The target was phosphopantetheine adenylyltransferase from Acidimicrobiia.

Target sequence: MAVAFYPGSFDPFHLGHLDVVEQAVALFGDLVIGVMHNPDKPSGMFSPAERTDLVRQSVAHLGKQVCVEMYGGLTVAAASKIAASFIIKSARTGGDFEVEQQMAQTNHGATGIETVLLFSRPQHSFISSRYIRQFVDYTGEIVTPMVSSPVLKALIAKQDIAKQKLGAK

Starting nanobody, numbered sequentially along the chain: EVQLVESGGGQVETGGSLRLSCQASGSGYELLFVAWFRQRPGKEREFVATIIIANGRTTYGSSVKGRFTISRDNAKSTVYLQMNSLKPEDTAVYYCYAIFSGPDSWGQGTQVTVSS

Computed backbone of the complex, before any changes:
């Protein structure tokens, strides 16, 4: 059986990511989702542990077909550790393709592990973790169509904490 | 390169209507998502409405729901904000924000003034 590996920072996980996960499960059966972080740097909006938990909650409907693990290092090292048959990546648009093509070629040269590129559905193609983080002050209004319910709740909690620290009016 | 051209702002009496347009263009980039924001005098910029281009799904801020309608004309790469039953508190600079297949961009804003 082939082992599919889907790595990402997922800060936060969003409906574009879930779209790719559901496609991968439909195509390949089983999937390992790798929450990747740089242990030498401060975490982003969510800690690696928070991101992992939010991904698990967001994919819970897929049951035993999906395993979510955290890795602190290079994608190819994580893929090798789990004996992945291939890496799944996504591109929202044509602009992402060149970056992903270069990374796939480098990873294959280093490890022999192939990359499969999946595309999100058109209604999810605008979603990125960067835009979600950029719009944190509008959580519950503009980001609602971009994330799962567990992630939305976590974003609202981050917004409330930030407003308390700044003395928001 | 992407470009947003806003139009339709101006002065109108209470109870009146205006239609804002946001025409998006960009060689090699596809329009994916549009939002309207506004900034009322002395206030922070606030959310007004959104539309997802691929499926037409819309959302609205509570202060404008039922009075404002966001719509699209994909053939013209244009998004509209129809503003009905205007009130003095709708006086603001209205900004179009768009996410394309590569970049995102803000319009320069268009003034809407609703007189008593």
């Amino acid at each position: 059986m082939a082992v599919a590996f889907y790595p990402g920072s997922f800060d936060p996980f969003h409906l574009g990511h879930l779209d790719v996960v559901e496609q991968a499960v439909a195509l390949f059966g089983d999937l390992v989702i790798g929450v990747m972080h740089n242990p030498d740097k401060p975490s982003g909006m969510f800690s690696p542990a928070e991101r992992t938990d939010l991904v698990r909650q967001s994919v819970a409907h897929l049951g035993k077909q999906v395993c979510v693990e955290m890795y602190g290092g290079l994608t190819v090292a994580a893929a090798s550790k789990i004996a992945a048959s291939f890496i799944i990546k996504s591109a929202r648009t044509g602009g992402d393709f060149e970056v992903e093509q270069q990374m796939a070629q480098t990873n294959h040269g280093a490890t022999g592990i192939e990359t499969v590129l999946l595309f999100s559905r058109p209604q999810h193609s605008f979603i990125s973790s960067r835009y979600i983080r950029q719009f944190v002050d509008y959580t519950g209004e503009i980001v609602t169509p971009m994330v799962s319910s567990p992630v939305l709740k976590a974003l609202i909690a981050k917004q409330d904490i930030a407003k308390q620290k700044l003395g928001a009016k | 390169e992407v470009q947003l051209v806003e139009s339709g702002g101006g002065q109108v009496e209470t109870g009146g209507s205006l239609r804002l347009s946001c025409q998006a263009s960009g060689s090699g980039y596809e329009l994916l998502f549009v939002a309207w924001f506004r900034q009322r005098p002395g206030k922070e910029r606030e959310f007004v409405a959104t539309i997802i281009i691929a499926n037409g799904r819309t959302t609205y801020g509570s202060s404008v729901k039922g009075r404002f309608t966001i719509s699209r004309d994909n053939a013209k790469s244009t998004v509209y904000l129809q503003m009905n039953s205007l009130k003095p508190e709708d006086t603001a600079v209205y900004y179009c924000y768009a996410i394309f297949s590569g970049p995102d961009s803000w319009g320069q804003g268009t003034q809407v003034t609703v007189s008593s």

All structures and binding effects described here were predicted by computation, and none was measured.

The Asp104→Asn mutant, in the nanobody's CDR3, left predicted affinity essentially unchanged. Asparagine lay against the target's Tyr131 as aspartate had, and the backbone of nanobody Ser62 gained a hydrogen bond to the target's Glu141. In this setting a neutral amide of similar shape could apparently stand in for the carboxylate. The starting design remained the current lead.

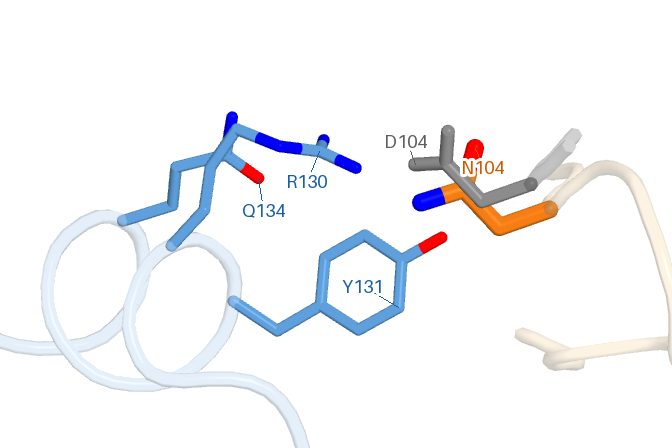
Asp104→Asn beside the target's Arg130, Tyr131 and Gln134, with the old side chain in gray, the new one in orange and target residues in blue. The close-ups each come from a single predicted structure, whose polar contacts are dashed; the text follows the consensus of the predictions, so the two can differ.

Phe33→Trp, in CDR1, increased predicted affinity. Phenylalanine had contacted the target's Phe126 and Met146, and the larger indole kept both while also reaching Phe135 and Ile142. It probably filled this hydrophobic patch more completely. Elsewhere in the nanobody, Leu32 gained contact with the target's Ser125, and Asp104 formed a hydrogen bond to Tyr131. This mutant became the current lead.

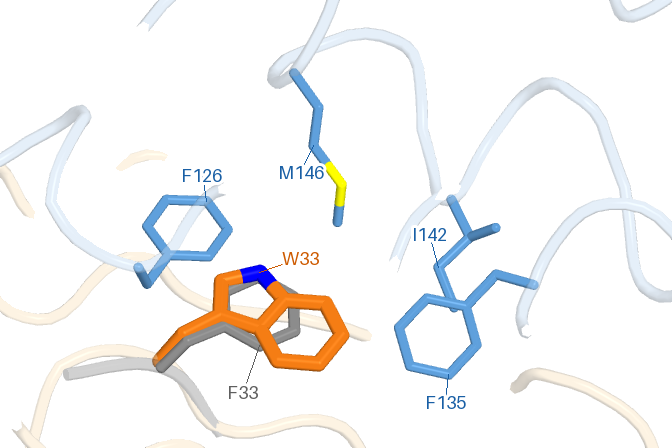
Phe33→Trp with the target's Phe126, Phe135, Ile142 and Met146.

The CDR3 swap Ile99→Leu was predicted to destabilize the complex severely. Isoleucine had rested against the target's Phe126 and Tyr131, whereas the leucine mutant could not be placed reliably on the target. The two residues are alike in size and hydrophobicity, which suggests that the position of the branch mattered. Ile99 was kept.

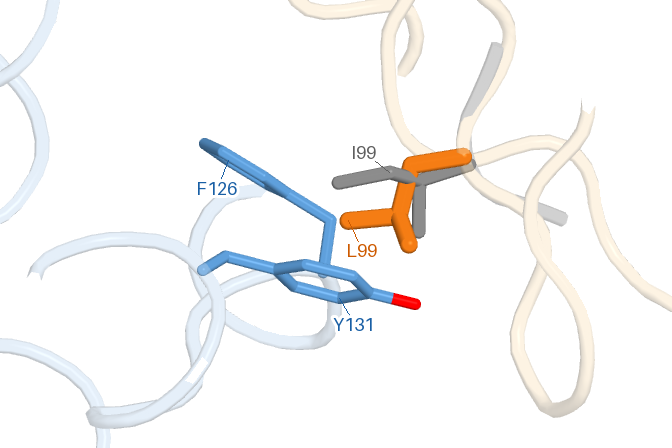
Ile99→Leu, laid onto the earlier design's pose, with the target's Phe126 and Tyr131.

Gly102→Tyr, also in CDR3, gave a poorer predicted binder. Glycine had only grazed the target's Thr93, and tyrosine found no lasting partner. A salt bridge that the current lead made between its Asp104 and the target's Arg130 was also lost. The ring may have disturbed the loop while adding nothing to the interface, and the swap was dropped.

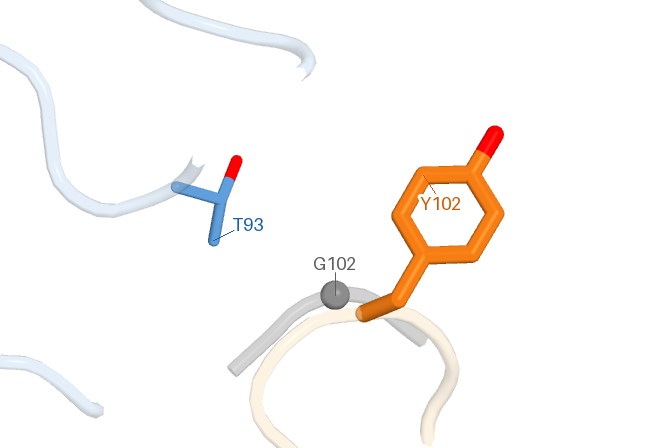
Gly102→Tyr near the target's Thr93.

Predicted affinity fell sharply with Ile52→Trp in CDR2. Isoleucine had sat against the target's Gln123 and Phe126, but with tryptophan no dependable binding arrangement emerged. The indole was probably too bulky for this site, and the current lead stood.

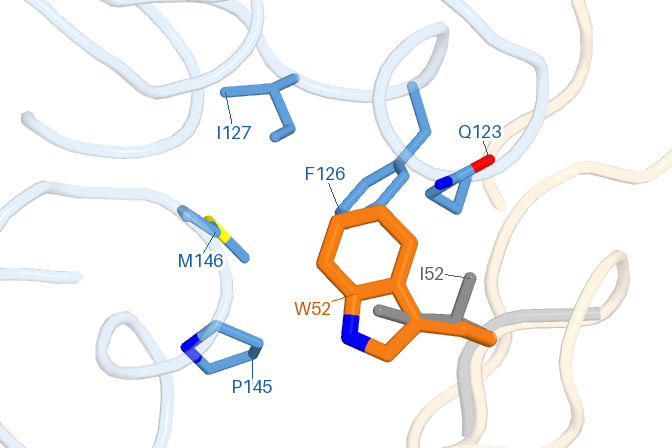
Ile52→Trp, laid onto the earlier design's pose, with the target's Gln123, Phe126, Ile127, Pro145 and Met146.

Pro103→Gly, in CDR3, was predicted to stabilize the complex. Proline had made no consistent contact with the target, and glycine only brushed Tyr131. The nanobody actually lost the contact of Leu32 with the target's Ser125 and the salt bridge from Asp104 to Arg130, so the contacts did not explain the gain. One possibility is that a freer backbone let the loop settle more comfortably. The mutant, now carrying Trp33 and Gly103, became the current lead.

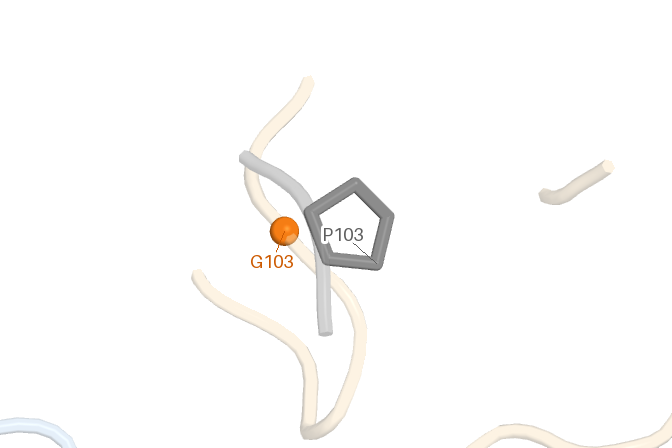
Pro103→Gly, with no target residue close enough to be drawn.

The Tyr97→Phe mutant, at the base of CDR3, was a better predicted binder. Both rings lay against the target's Phe135, so no new partner accounted for the difference. The swap removed only a hydroxyl, and a polar group may have been costly to bury beside this nonpolar surface. Phe97 joined the two earlier swaps in the current lead.

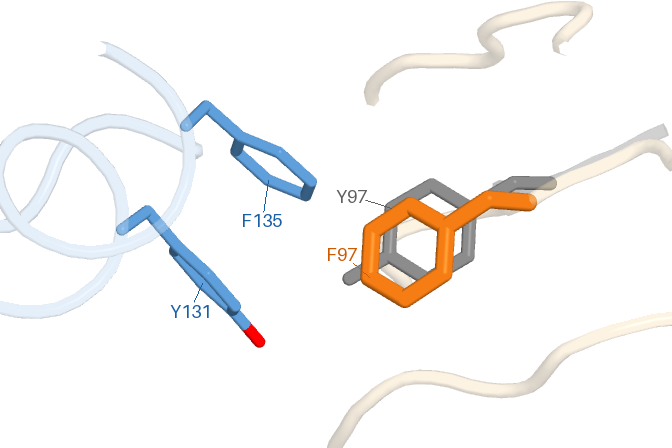
Tyr97→Phe with the target's Tyr131 and Phe135.

Asp104→Lys caused a large decrease in predicted affinity. Aspartate had both touched and hydrogen-bonded to the target's Tyr131, while lysine held no stable contact. The nanobody shifted on the target, its Arg45 leaving Tyr138 and its Asn55 leaving Gln123. A long, positive side chain was probably a poor replacement for the short hydrogen-bond acceptor, especially near the target's Arg130. Asp104 was retained.

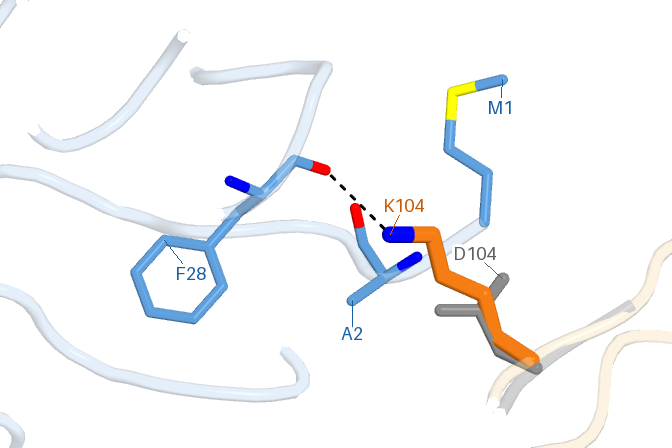
Asp104→Lys, with the old binder laid onto the new pose and the target's Met1, Ala2 and Phe28 drawn.

With Ser101→Asn, in CDR3, predicted affinity stayed about the same. Serine had been in marginal contact with the target's Thr93, and asparagine skimmed both Arg92 and Thr93. Such glancing contacts at the rim of the interface seemed to count for little, and the current lead did not change.

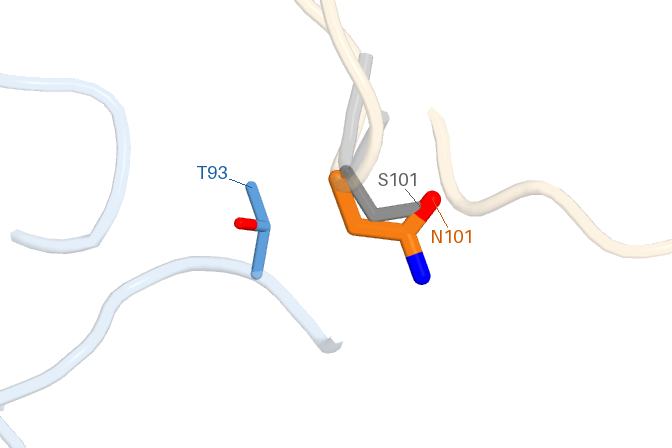
Ser101→Asn near the target's Thr93.

The CDR2 swap Asn55→Leu decreased predicted affinity. Leucine contacted the target's Gln123 just as asparagine had, and nanobody Leu32 even regained its contact with Ser125, so the contacts offered no clear cause. A polar amide may simply suit a place beside glutamine better than a hydrocarbon does. Asn55 stayed.

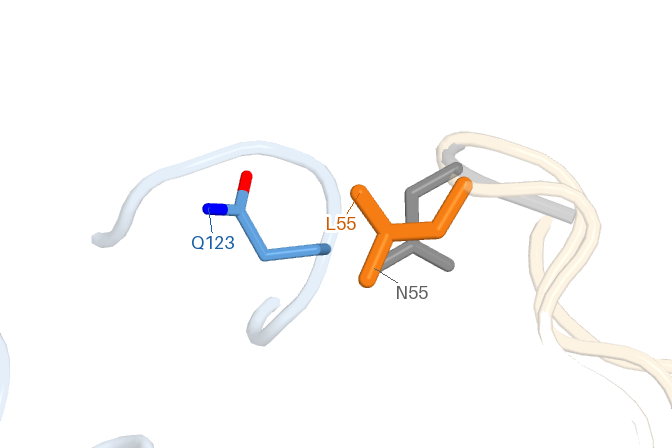
Asn55→Leu beside the target's Gln123.

Ile52→Arg made a far poorer predicted binder. The fit of isoleucine against the target's Gln123 and Phe126 gave way to a complex that could not be modelled with confidence. Arginine is long and charged, and like tryptophan it probably could not be accommodated where a compact nonpolar residue had sat. It was not carried forward.

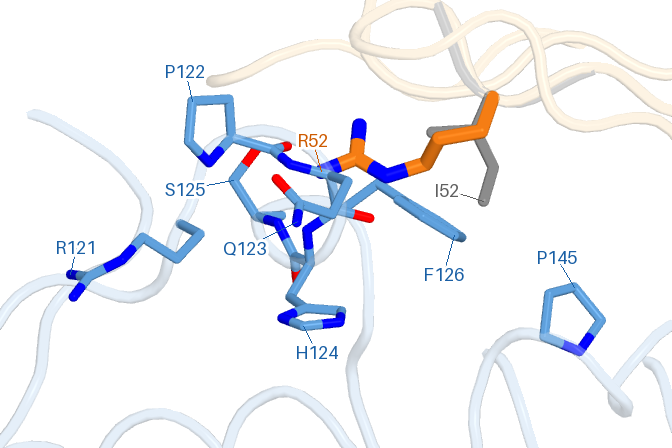
Ile52→Arg, laid onto the earlier design's pose, with the target's Arg121 through Phe126 and Pro145.

Ile52→Leu was predicted to destabilize the complex strongly. Leucine still reached the target's Gln123 and Phe126, but its CDR2 neighbours lost their hold: Ala54 and Asn55 parted from Gln123, and Arg57 from Pro145. Size and charge alone therefore could not explain the failures at this position. The β-branched shape of isoleucine appeared to help seat the whole loop, and Ile52 was kept.

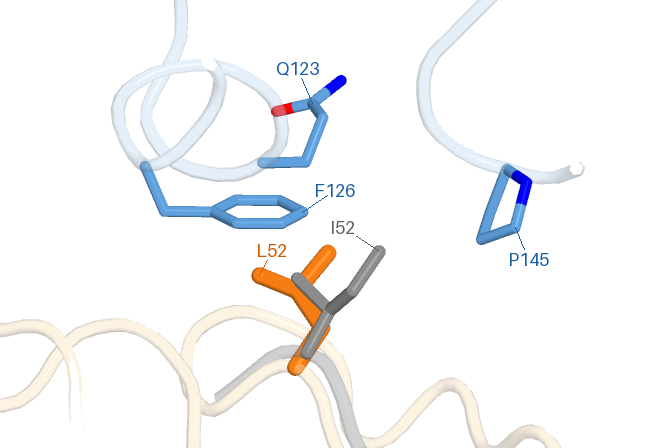
Ile52→Leu with the target's Gln123, Phe126 and Pro145.

Predicted affinity dropped steeply in the Phe97→Val mutant. The phenyl ring had lain against the target's Phe135, whereas valine made no persistent contact. The nanobody moved, separating its Phe37 from the target's Ile142 and its Asn55 from Gln123. Taken with the tyrosine result, this suggested that the position needed the reach of a ring as well as nonpolar character. The current lead kept Phe97.

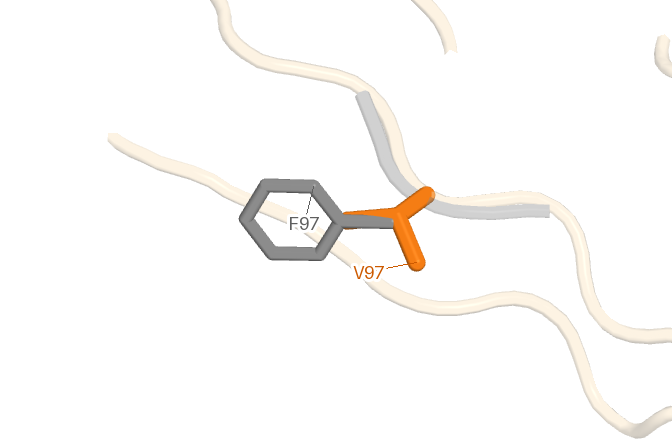
Phe97→Val, with the old binder laid onto the new pose and no target residue close enough to be drawn.

Ser101→Arg had no appreciable effect on predicted affinity. Where serine had grazed only the target's Thr93, arginine extended to Arg92 and Ser125 as well, but touched all three lightly. With serine, asparagine and arginine performing alike, the position was probably exposed enough to tolerate varied polar residues. The swap was not adopted.

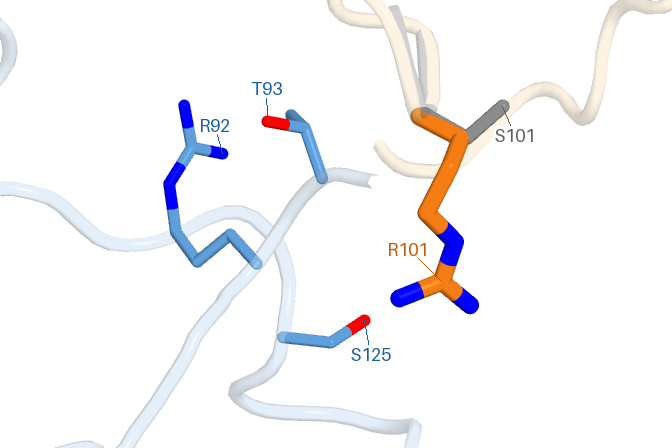
Ser101→Arg near the target's Arg92, Thr93 and Ser125.

The Ile99→Trp mutant was a much poorer predicted binder. It yielded no trustworthy model of the complex, in contrast to isoleucine's fit against the target's Phe126 and Tyr131. Since both an isomer and a larger aromatic residue had failed here, the site seemed to select for shape beyond mere hydrophobicity. Ile99 remained in place.

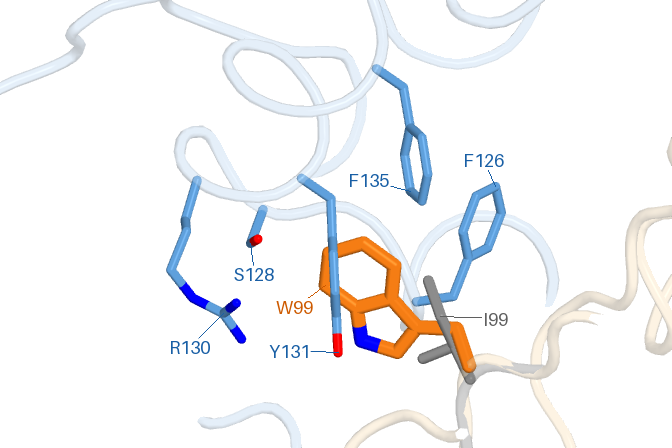
Ile99→Trp, laid onto the earlier design's pose, with the target's Phe126, Ser128, Arg130, Tyr131 and Phe135.

Asp104→Val greatly decreased predicted affinity. Valine stayed against the target's Tyr131 but could not hydrogen-bond to it, and nanobody Asn55 lost contact with Gln123. Asparagine had been tolerated in the starting design, while lysine and valine were both costly in the current lead, which pointed to a preference for a short, polar side chain able to accept a hydrogen bond. The swap was discarded.

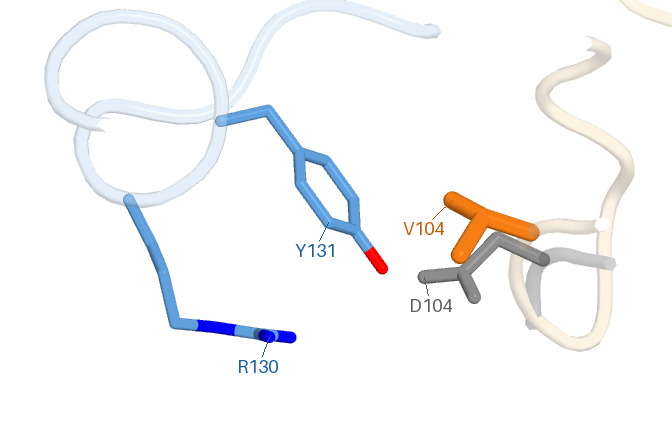
Asp104→Val with the target's Arg130 and Tyr131.

The best design overall was Phe33→Trp/Tyr97→Phe/Pro103→Gly, a far better predicted binder than the starting nanobody, with a confidently modelled interface.

Final sequence: EVQLVESGGGQVETGGSLRLSCQASGSGYELLWVAWFRQRPGKEREFVATIIIANGRTTYGSSVKGRFTISRDNAKSTVYLQMNSLKPEDTAVYYCFAIFSGGDSWGQGTQVTVSS

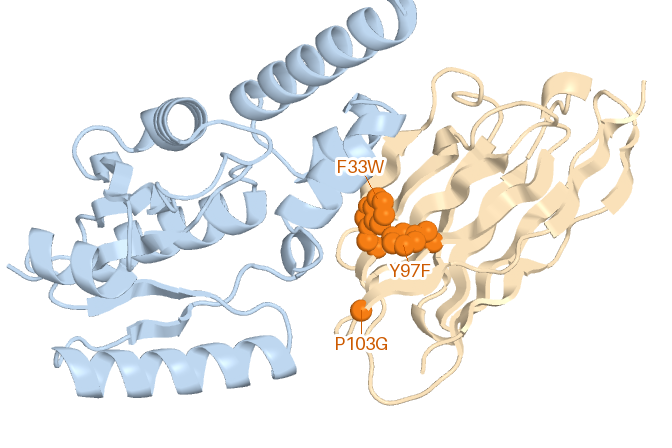
The whole final complex, with the target in pale blue, the binder in pale orange and the side chains that differ from the start as orange spheres.

For this target, the predictions favored a binder that covered the largely helical, hydrophobic surface formed by Phe126, Tyr131, Phe135, Tyr138, Ile142 and Met146. On the nanobody, they favored tryptophan at position 33 to span four of those residues, and phenylalanine at 97 to meet Phe135 without a hydroxyl. Isoleucine was preferred at both 52 and 99, each in contact with the target's Phe126. The framework residues Phe37, Arg45 and Phe47, together with Thr50 in CDR2, covered the target's stretch from Phe135 to Ile142, although they were never varied.

Around this core, the predictions favored a short hydrogen-bond acceptor at nanobody position 104 facing the target's Tyr131, asparagine at 55 beside Gln123, and glycine at 102 and 103, while position 101 accepted each polar residue tried. They argued against replacing either isoleucine, even with leucine, and against shrinking the ring at 97, placing a bulky ring at 102, putting leucine at 55, or introducing a positive or nonpolar side chain at 104.